Mutations at the interface of a nanobody with methylglyoxal synthase

The binder covers a mostly helical surface near the C-terminus of bacterial methylglyoxal synthase, where a tryptophan, a methionine and a tyrosine form a hydrophobic patch beside two glutamates. It is a nanobody (VHH) of 125 residues. Every structure and every effect on binding described here comes from computation, not from experiment. Residues are numbered sequentially along each chain, not by an antibody scheme.

Target sequence: MNIALIAHDAKKKLMQNFCIAYRGILSKNDLYATGTTGRLIEEVTNLSVHKYLAGHLGGAQQLGAAIEHNEIDLVIFLRDPLTVKSHEPDVNNVMTLCDMHNIPVATNLASAELLIKSLDRGDLEWREMYK

Starting binder sequence: QVQLVESGGGLVQAGGSLRLSCAASGRTSDIVARGWFRQAPGKEREFVAAISVPWGITYYADSVKGRFTISRDNAKNTVYLQMNSLKPEDTAVYYCAALSAYHDSSGELVKEYYWGQGTQVTVSS

A model of the two together, with the target as the first chain:
């Protein structure tokens, strides 16, 4: 399964902690992130992450395109609910793109934990037939 | 372990309609998706439509979107493909498909496809 890992600046530490806790599940899947987030994950977990450009260099747009083309199966987007920074990915745009393909998206840690466990049980394997 | 039986194929004039049926039997508890594929002579088999078992999420190939509708009847373990506004390019053998997913005794996720024998759909001009 193809998992997109997105975090606003204030949530990058939380993303690192999530990936440490769920390394056993994440290592069985293909991981995608912007350059900064991907590098930070690899620093603490030794996971292999497919890195787009850094978010401020177009990485968010690259990841958005992958979602729009139904190439991503699960999105974990640890958002800062107080951010309005223009260089950070827009949650509403990501959610809109996910809705086009019924791609599950988590925007907080509790939802991310539920979805990653659901993925490990095979609950998203129905997507195999659609690709 | 899963048997799929298609019905409803045939000859129809362009602009006409057909409904395909696919009954499933056997060990269906691990089925996560049901769908339809088609293969025209000299071409690779192509995806047409699918429906997810847990939630009934549907997805269509662009070439059939708006004309074909996949649906299910869980009481009969049957999936349907309603084909409207048929075109000569829809001529193919239509295959019912089911995807199973389960964990084996070692804990590994195993995926298996099951196929029907196919039913011919011919659309005359």
């Amino acid at each position: 399964m193809n998992i997109a890992l997105i975090a606003h600046d204030a949530k990058k530490k939380l993303m690192q902690n999530f990936c440490i806790a769920y390394r056993g599940i994440l290592s069985k899947n293909d991981l995608y992130a912007t350059g900064t987030t991907g590098r930070l994950i690899e620093e603490v977990t030794n996971l292999s992450v497919h890195k787009y450009l850094a978010g401020h260099l177009g990485g968010a747009q690259q990841l958005g395109a992958a979602i729009e083309h139904n190439e991503i199966d699960l999105v974990i987007f640890l958002r800062d609910p107080l951010t309005v920074k223009s260089h950070e990915p827009d949650v509403n745009n990501v959610m809109t793109l996910c809705d086009m393909h019924n791609i599950p998206v988590a925007t907080n840690l509790a939802s991310a934990e539920l979805l990653i466990k659901s993925l490990d049980r095979g609950d998203l394997e129905w997507r195999e037939m659609y690709k | 372990q899963v048997q799929l039986v298609e019905s409803g194929g045939g000859l129809v004039q362009a602009g006409g309609s057909l409904r395909l049926s696919c009954a499933a039997s056997g060990r269906t508890s691990d089925i996560v998706a049901r769908g339809w594929f088609r293969q025209a002579p000299g071409k690779e088999r192509e995806f047409v439509a699918a429906i997810s078992v847990p939630w009934g999420i549907t997805y269509y190939a662009d070439s059939v979107k708006g004309r074909f509708t996949i649906s299910r009847d869980n009481a009969k373990n049957t999936v349907y493909l309603q084909m409207n506004s048929l075109k000569p390019e829809d001529t193919a053998v239509y295959y019912c498909a089911a995807l199973s997913a389960y964990h084996d005794s070692s804990g590994e996720l195993v995926k298996e496809y099951y196929w029907g024998q196919g039913t011919q759909v011919t659309v005359s001009s």

In the starting model, binder residues V32 and A33 of CDR1, A50, S52, I57 and Y59 of CDR2, F37 of the framework and Y113 of CDR3 surround target W126, M129 and Y130. CDR3 also runs along target R121, G122, E125 and E128. Each design is made from the best one so far, called the working design, and is compared with it. All mutations are in the binder.

The predicted outcome of A98F with Y113L, both in CDR3, is a loss of binding. Residue 98 only grazes target M129 whether it is alanine or phenylalanine, so the added ring gains little. Leucine at 113 still rests against that methionine, but contacts disappear elsewhere, including binder V32 against target W126 and the backbone hydrogen bond between binder S52 and target Y130. Either mutation could be responsible.

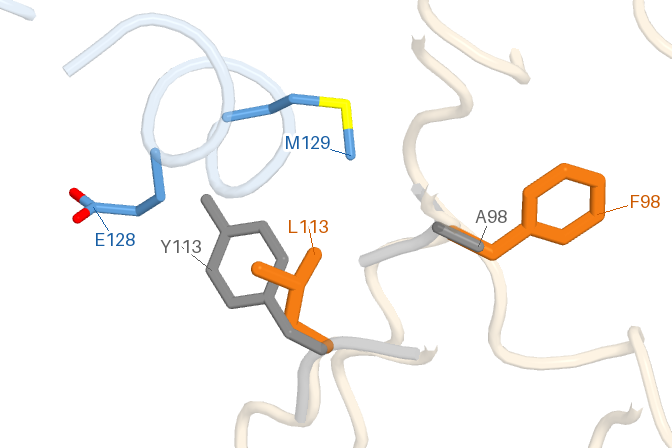
Y113L and A98F beside target E128 and M129, with old side chains in gray, new ones in orange and target residues in blue. Here and below, any dashes link polar atoms that lie close in one sampled model; the text follows the consensus of the predictions, so the two can differ.

The R34S and S52T variant, set against the working design, is predicted to be a far weaker binder. In CDR1, R34 has only marginal contact with target M129, whereas S52 in CDR2 lies against target W126 and makes the backbone hydrogen bond to Y130. The variant cannot be placed reliably on the target. The extra methyl group of threonine may crowd the tryptophan, although the loss of arginine could also matter.

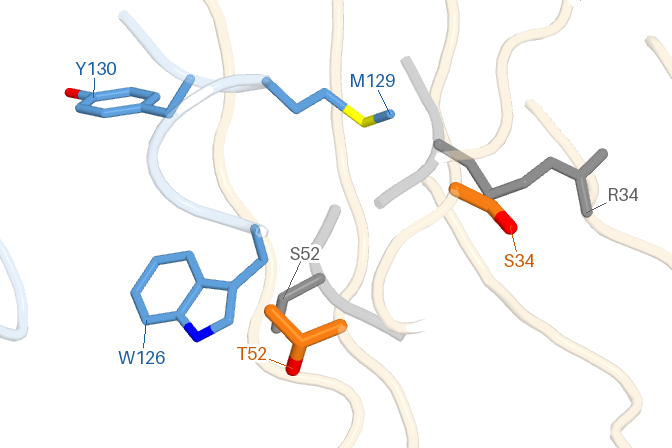
S52T and R34S with target W126, M129 and Y130.

As a variant of the working design, G35V is expected to bind far more weakly. This glycine at the end of CDR1 lies just within reach of target M129, and with valine there the model finds no dependable binding position. A branched side chain may not fit the space, or the backbone may need the flexibility of glycine.

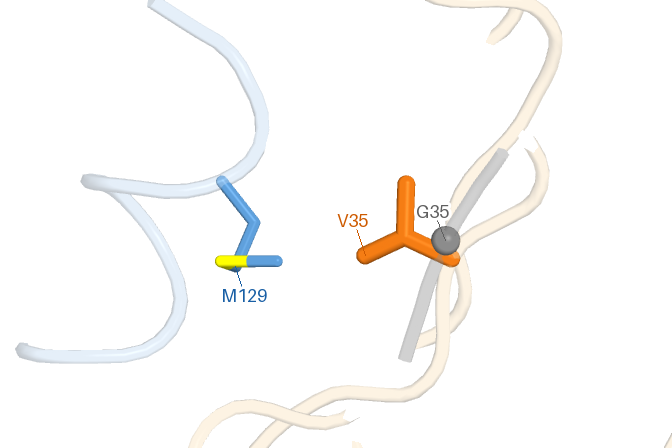
G35V beside target M129.

The computed outcome of A101V is essentially no change in binding. Alanine and valine at this CDR3 position both sit against target E125, so there appears to be room for the larger group. The hydrogen bond between binder S52 and target Y130 disappears without evident cost. The mutation is not carried forward here.

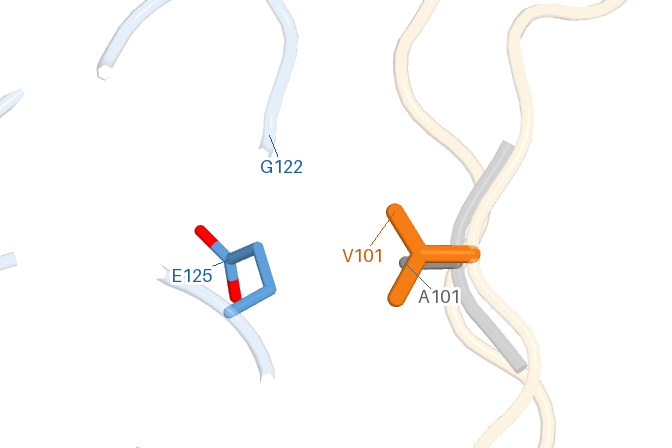
A101V with target G122 and E125.

The A33Y variant, set against the working design, is modelled as a far weaker binder. The methyl group of A33 nestles against both target W126 and M129, while the tyrosine variant has no well-defined placement. A phenol ring is probably too large for a position so close to the hydrophobic patch.

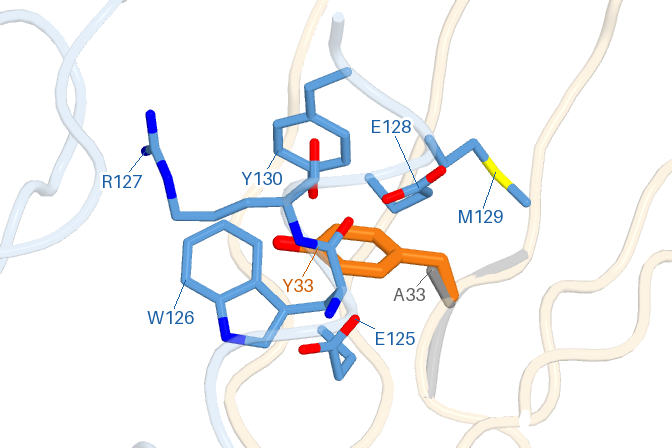
A33Y, overlaid on the earlier design's pose, with target residues E125 through Y130.

The CDR3 pair A97D and Y113Q gives a variant predicted to bind far more weakly. Beforehand, A97 skims target M129 and Y113 leans on it; afterwards, the complex is too uncertain for contacts to be assigned. Both mutations bring more polar groups near a hydrophobic side chain, and a charge at 97 could be costly to bury, but their effects are not separated.

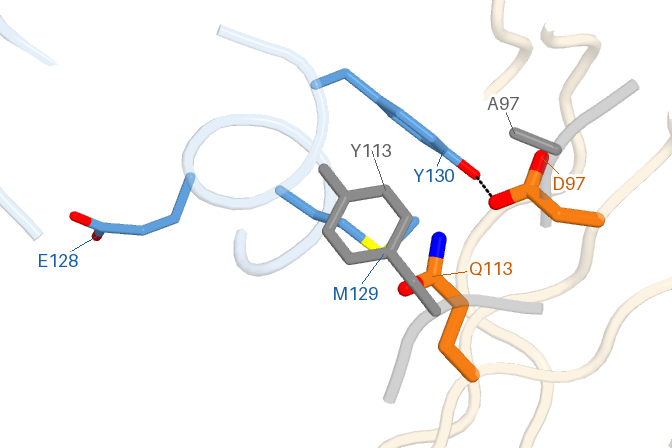
Y113Q and A97D with target E128, M129 and Y130.

The predicted outcome of G35F with Y59D is a large loss of binding. Binder G35 borders target M129, and Y59 in CDR2 contacts target H101 and Y130. No trustworthy arrangement emerges for the variant. Since valine alone at 35 is already very unfavorable, phenylalanine there is a plausible cause, and the effect of aspartate at 59 remains unknown.

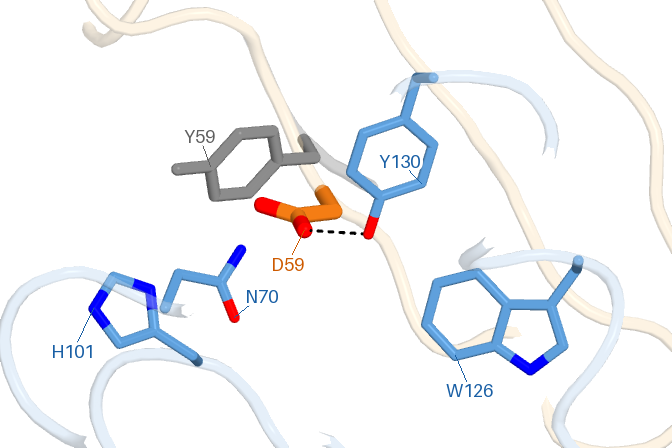
Y59D with target N70, H101, W126 and Y130.

The A50Y and A101Q variant, compared with the working design, is computed to be a far weaker binder. It replaces two alanines, one in CDR2 touching target M129 and Y130, the other in CDR3 touching target E125. Its orientation on the target is unresolved. Added bulk at one or both of these close contacts may be the difficulty.

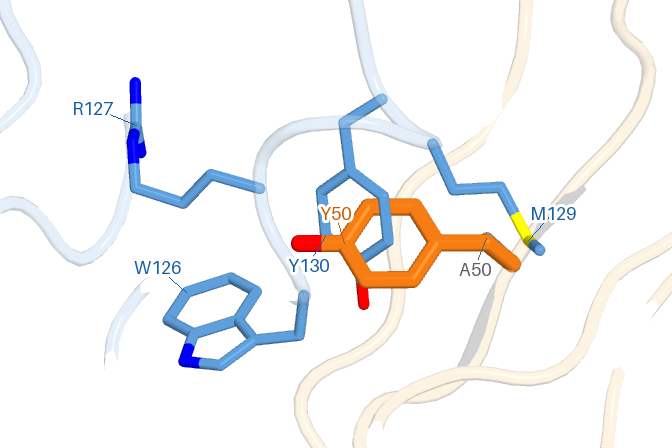
A50Y, overlaid on the earlier design's pose, with target W126, R127, M129 and Y130.

As a variant of the working design, S52T with L109F is expected to bind far more weakly. Binder S52 adjoins target W126, and L109 in CDR3 lies over target G122 and E125. The model cannot settle where the variant sits. Both designs containing S52T fare similarly, which casts suspicion on branching at 52, though neither tests it alone.

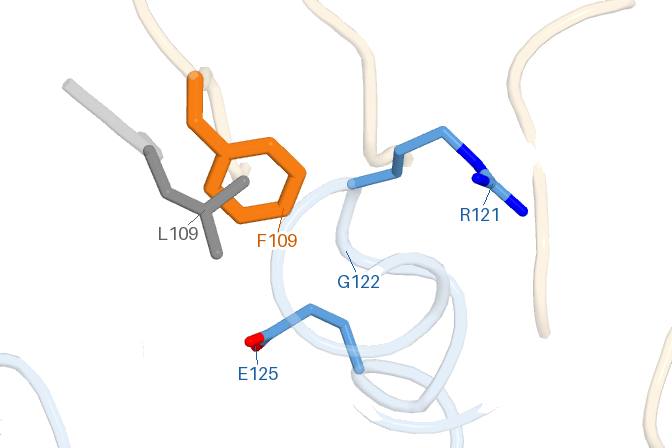
L109F with target R121, G122 and E125.

The modelled outcome of A50Y with A98F is a loss of binding. Tyrosine at 50 reaches target W126 in addition to M129 and Y130, while residue 98 stays at the fringe of M129. However, binder S52 and I57 both lose their backbone hydrogen bonds to target Y130. The larger ring may gain its own contact at the price of displacing the rest of CDR2.

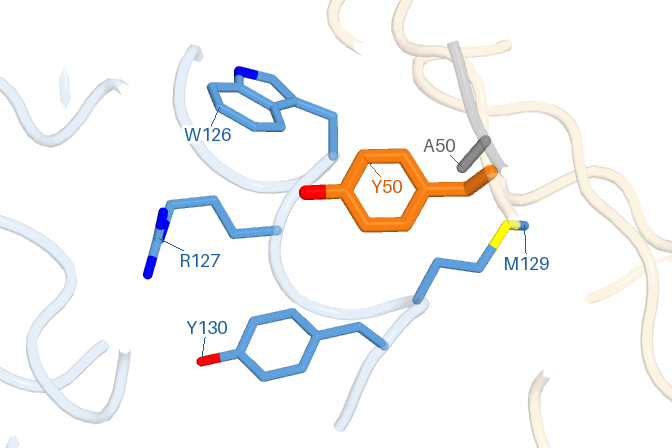
A50Y among target W126, R127, M129 and Y130.

The V32Y and R34M variant, set against the working design, is predicted to be a far weaker binder. In CDR1, V32 contacts target W126 and R34 brushes target M129, but the new side chains cannot be located with confidence. Tyrosine may be too bulky at 32, or arginine may support the loop, as the R34S design also hints.

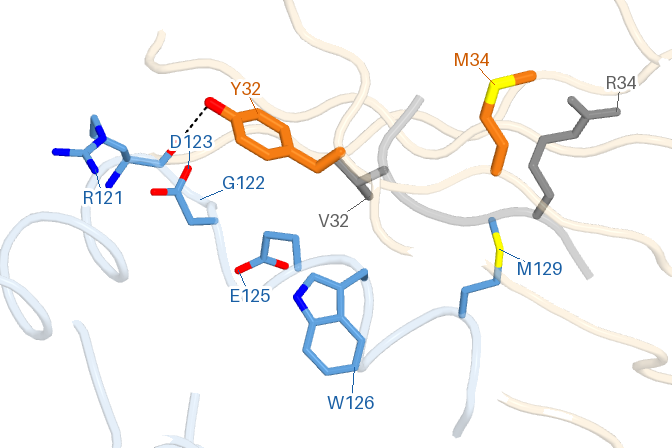
V32Y and R34M with target residues including E125, W126 and M129.

As a variant of the working design, Y59G is predicted to be a stronger binder. Removing the ring gives up the contact with target H101 and nearly all contact with Y130 from this position, yet binder I51 gains a backbone hydrogen bond to target Y130. One interpretation is that the tyrosine keeps the CDR2 backbone from seating well. The Y59G variant becomes the working design.

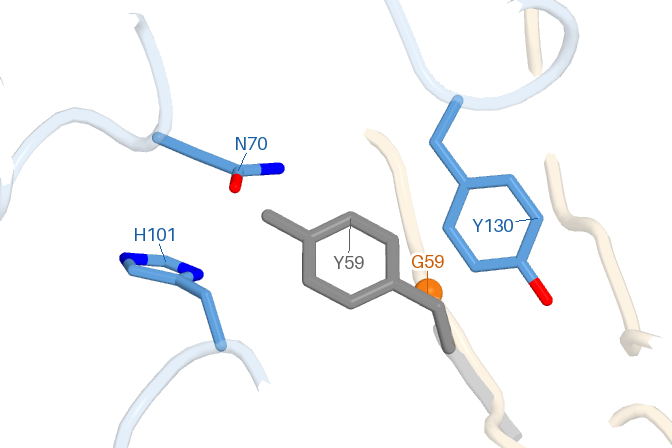
Y59G with target N70, H101 and Y130.

The computed outcome of A101V with L109M is an improvement in binding. Both CDR3 positions keep their contact with target E125, and residue 109 no longer reaches target G122, so the contacts do not explain the gain. The earlier neutrality of A101V points toward the flexible methionine or the combination, although that test lacked Y59G. Both mutations are carried forward.

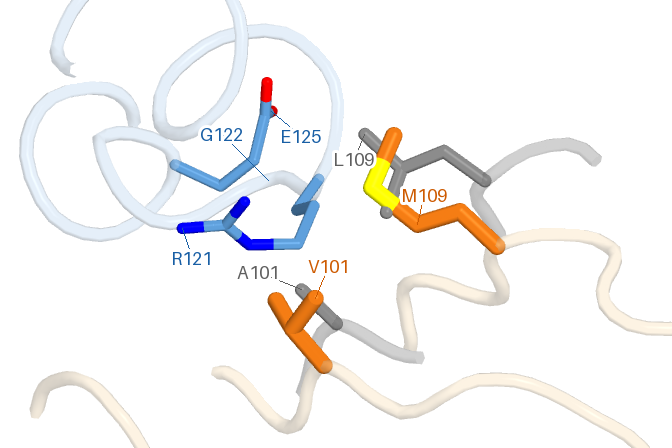
L109M and A101V with target R121, G122 and E125.

The S52I and Y113E variant, set against this working design, is expected to be a weaker binder. Isoleucine at 52 still meets target W126 but lacks the hydrogen bond to Y130, and glutamate at 113 gives up target M129. Binder W55 now touches target W126, while binder I57 loses both that tryptophan and its own hydrogen bond to target Y130. A shifted CDR2 and reduced cover for the methionine could each contribute.

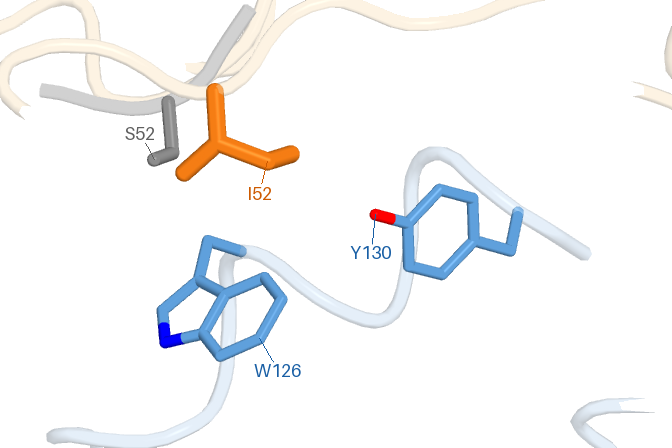
S52I with target W126 and Y130.

As a variant of the working design, K111R is modelled as an about equally effective binder. Lysine at this CDR3 position forms salt bridges with target E125 and E128. Arginine keeps only the bridge to E125, and binder M109 gains a contact with target G122. Either positive side chain seems to suit this acidic surface, and lysine is retained.

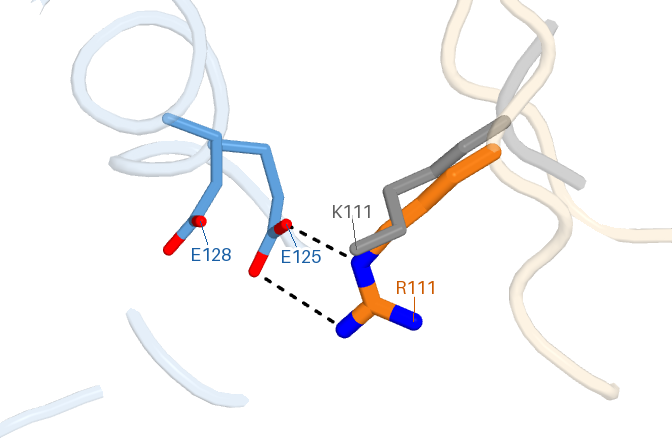
K111R with target E125 and E128.

The predicted outcome of V32L with Y113A is a loss of binding. Leucine preserves the contact with target W126, which binder W55 also joins, but alanine at 113 no longer reaches target M129. Uncovering the methionine is the more evident explanation, though a cost from leucine is not excluded.

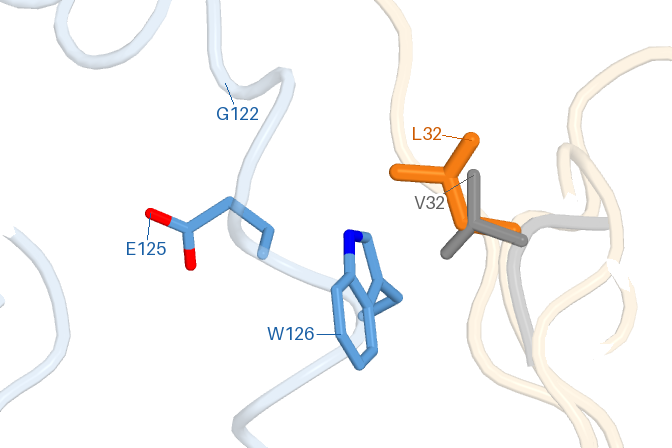
V32L with target G122, E125 and W126.

The P54R and G59H variant, compared with the working design, is computed to be a stronger binder. Where glycine scarcely reaches target Y130, histidine lies against both Y130 and N70 and forms a hydrogen bond with N70. Its ring, smaller than that of tyrosine, seems well matched to this partly polar edge. The design loses the hydrogen bond between binder S52 and target Y130, and the packing of binder H103 against target R121. Residue 54 has no persistent target contact before or after, but replacing proline could reshape CDR2, so histidine cannot take sole credit. Both mutations are carried forward.

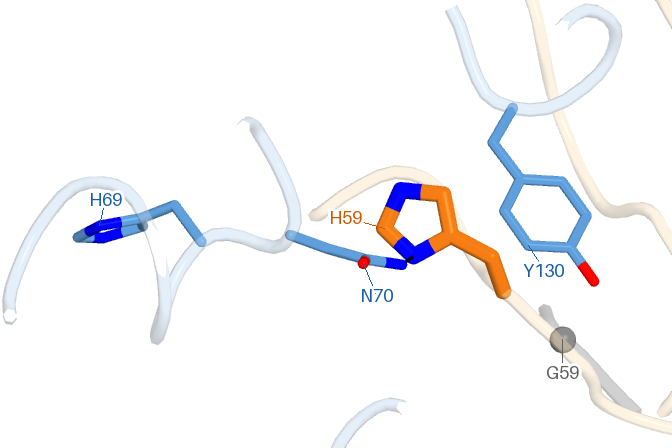
G59H with target H69, N70 and Y130.

The CDR1 pair V32H and A33W gives a variant predicted to bind far more weakly. Both residues keep their earlier partners, with histidine adding target E125 and tryptophan adding a hydrogen bond to target E128. Meanwhile, binder F37 loses target M129, binder F47 and A50 lose target Y130, and binder S52, I57 and H59 come into contact with the methionine. As with A33Y, bulk at 33 probably disturbs the fit around the hydrophobic patch.

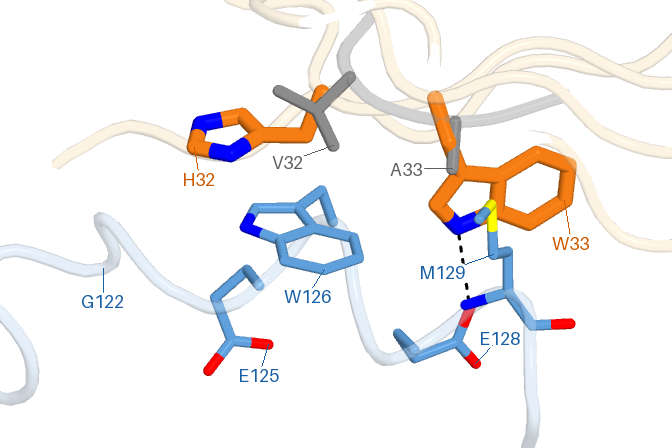
A33W and V32H with target G122, E125, W126, E128 and M129.

The best design overall carries P54R, Y59H (reached by way of glycine), A101V and L109M. It is predicted to bind far better than the starting design, and its interface is modelled with confidence.

Final binder sequence: QVQLVESGGGLVQAGGSLRLSCAASGRTSDIVARGWFRQAPGKEREFVAAISVRWGITHYADSVKGRFTISRDNAKNTVYLQMNSLKPEDTAVYYCAALSVYHDSSGEMVKEYYWGQGTQVTVSS

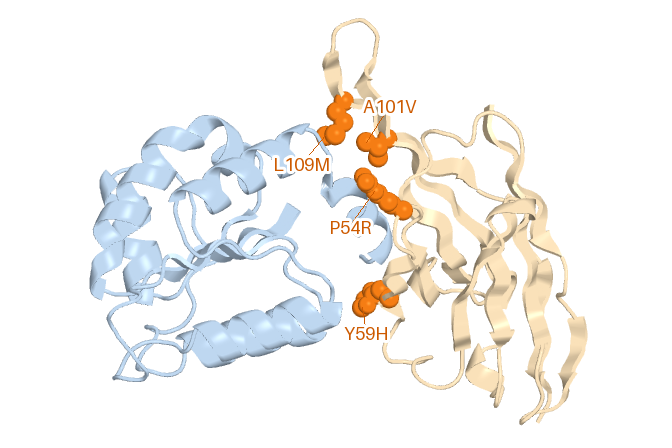
The final complex, with the target in pale blue, the binder in pale orange and side chains that differ from the start as orange spheres.

The predictions favor a binder that fits closely around target W126, M129 and Y130. Small binder residues, namely A33, G35, A50 and S52, appear to leave room for these side chains, while V32, F37, F47, I57 and Y113 supply the surrounding hydrophobic surface. Binder I57 also makes a backbone hydrogen bond to target Y130, whereas the one from S52 seems dispensable. At binder position 59, glycine is preferred to tyrosine, and histidine reaching target N70 does better still when accompanied by P54R. Along the acidic edge, the favored CDR3 has nonpolar L99, V101 and M109 against target E128 and E125, with lysine or arginine at 111 to provide a positive charge.

The clearest change to avoid is added bulk at binder position 33 or 35, where single mutations cause large predicted losses. Designs that enlarge binder residue 32, 50 or 98, branch 52, put a charge at 97, or replace R34 or Y113 are also disfavored, although that evidence comes only from paired mutations. On this surface, extra contacts from a large side chain are not expected to help if they unseat the residues already enclosing the hydrophobic patch.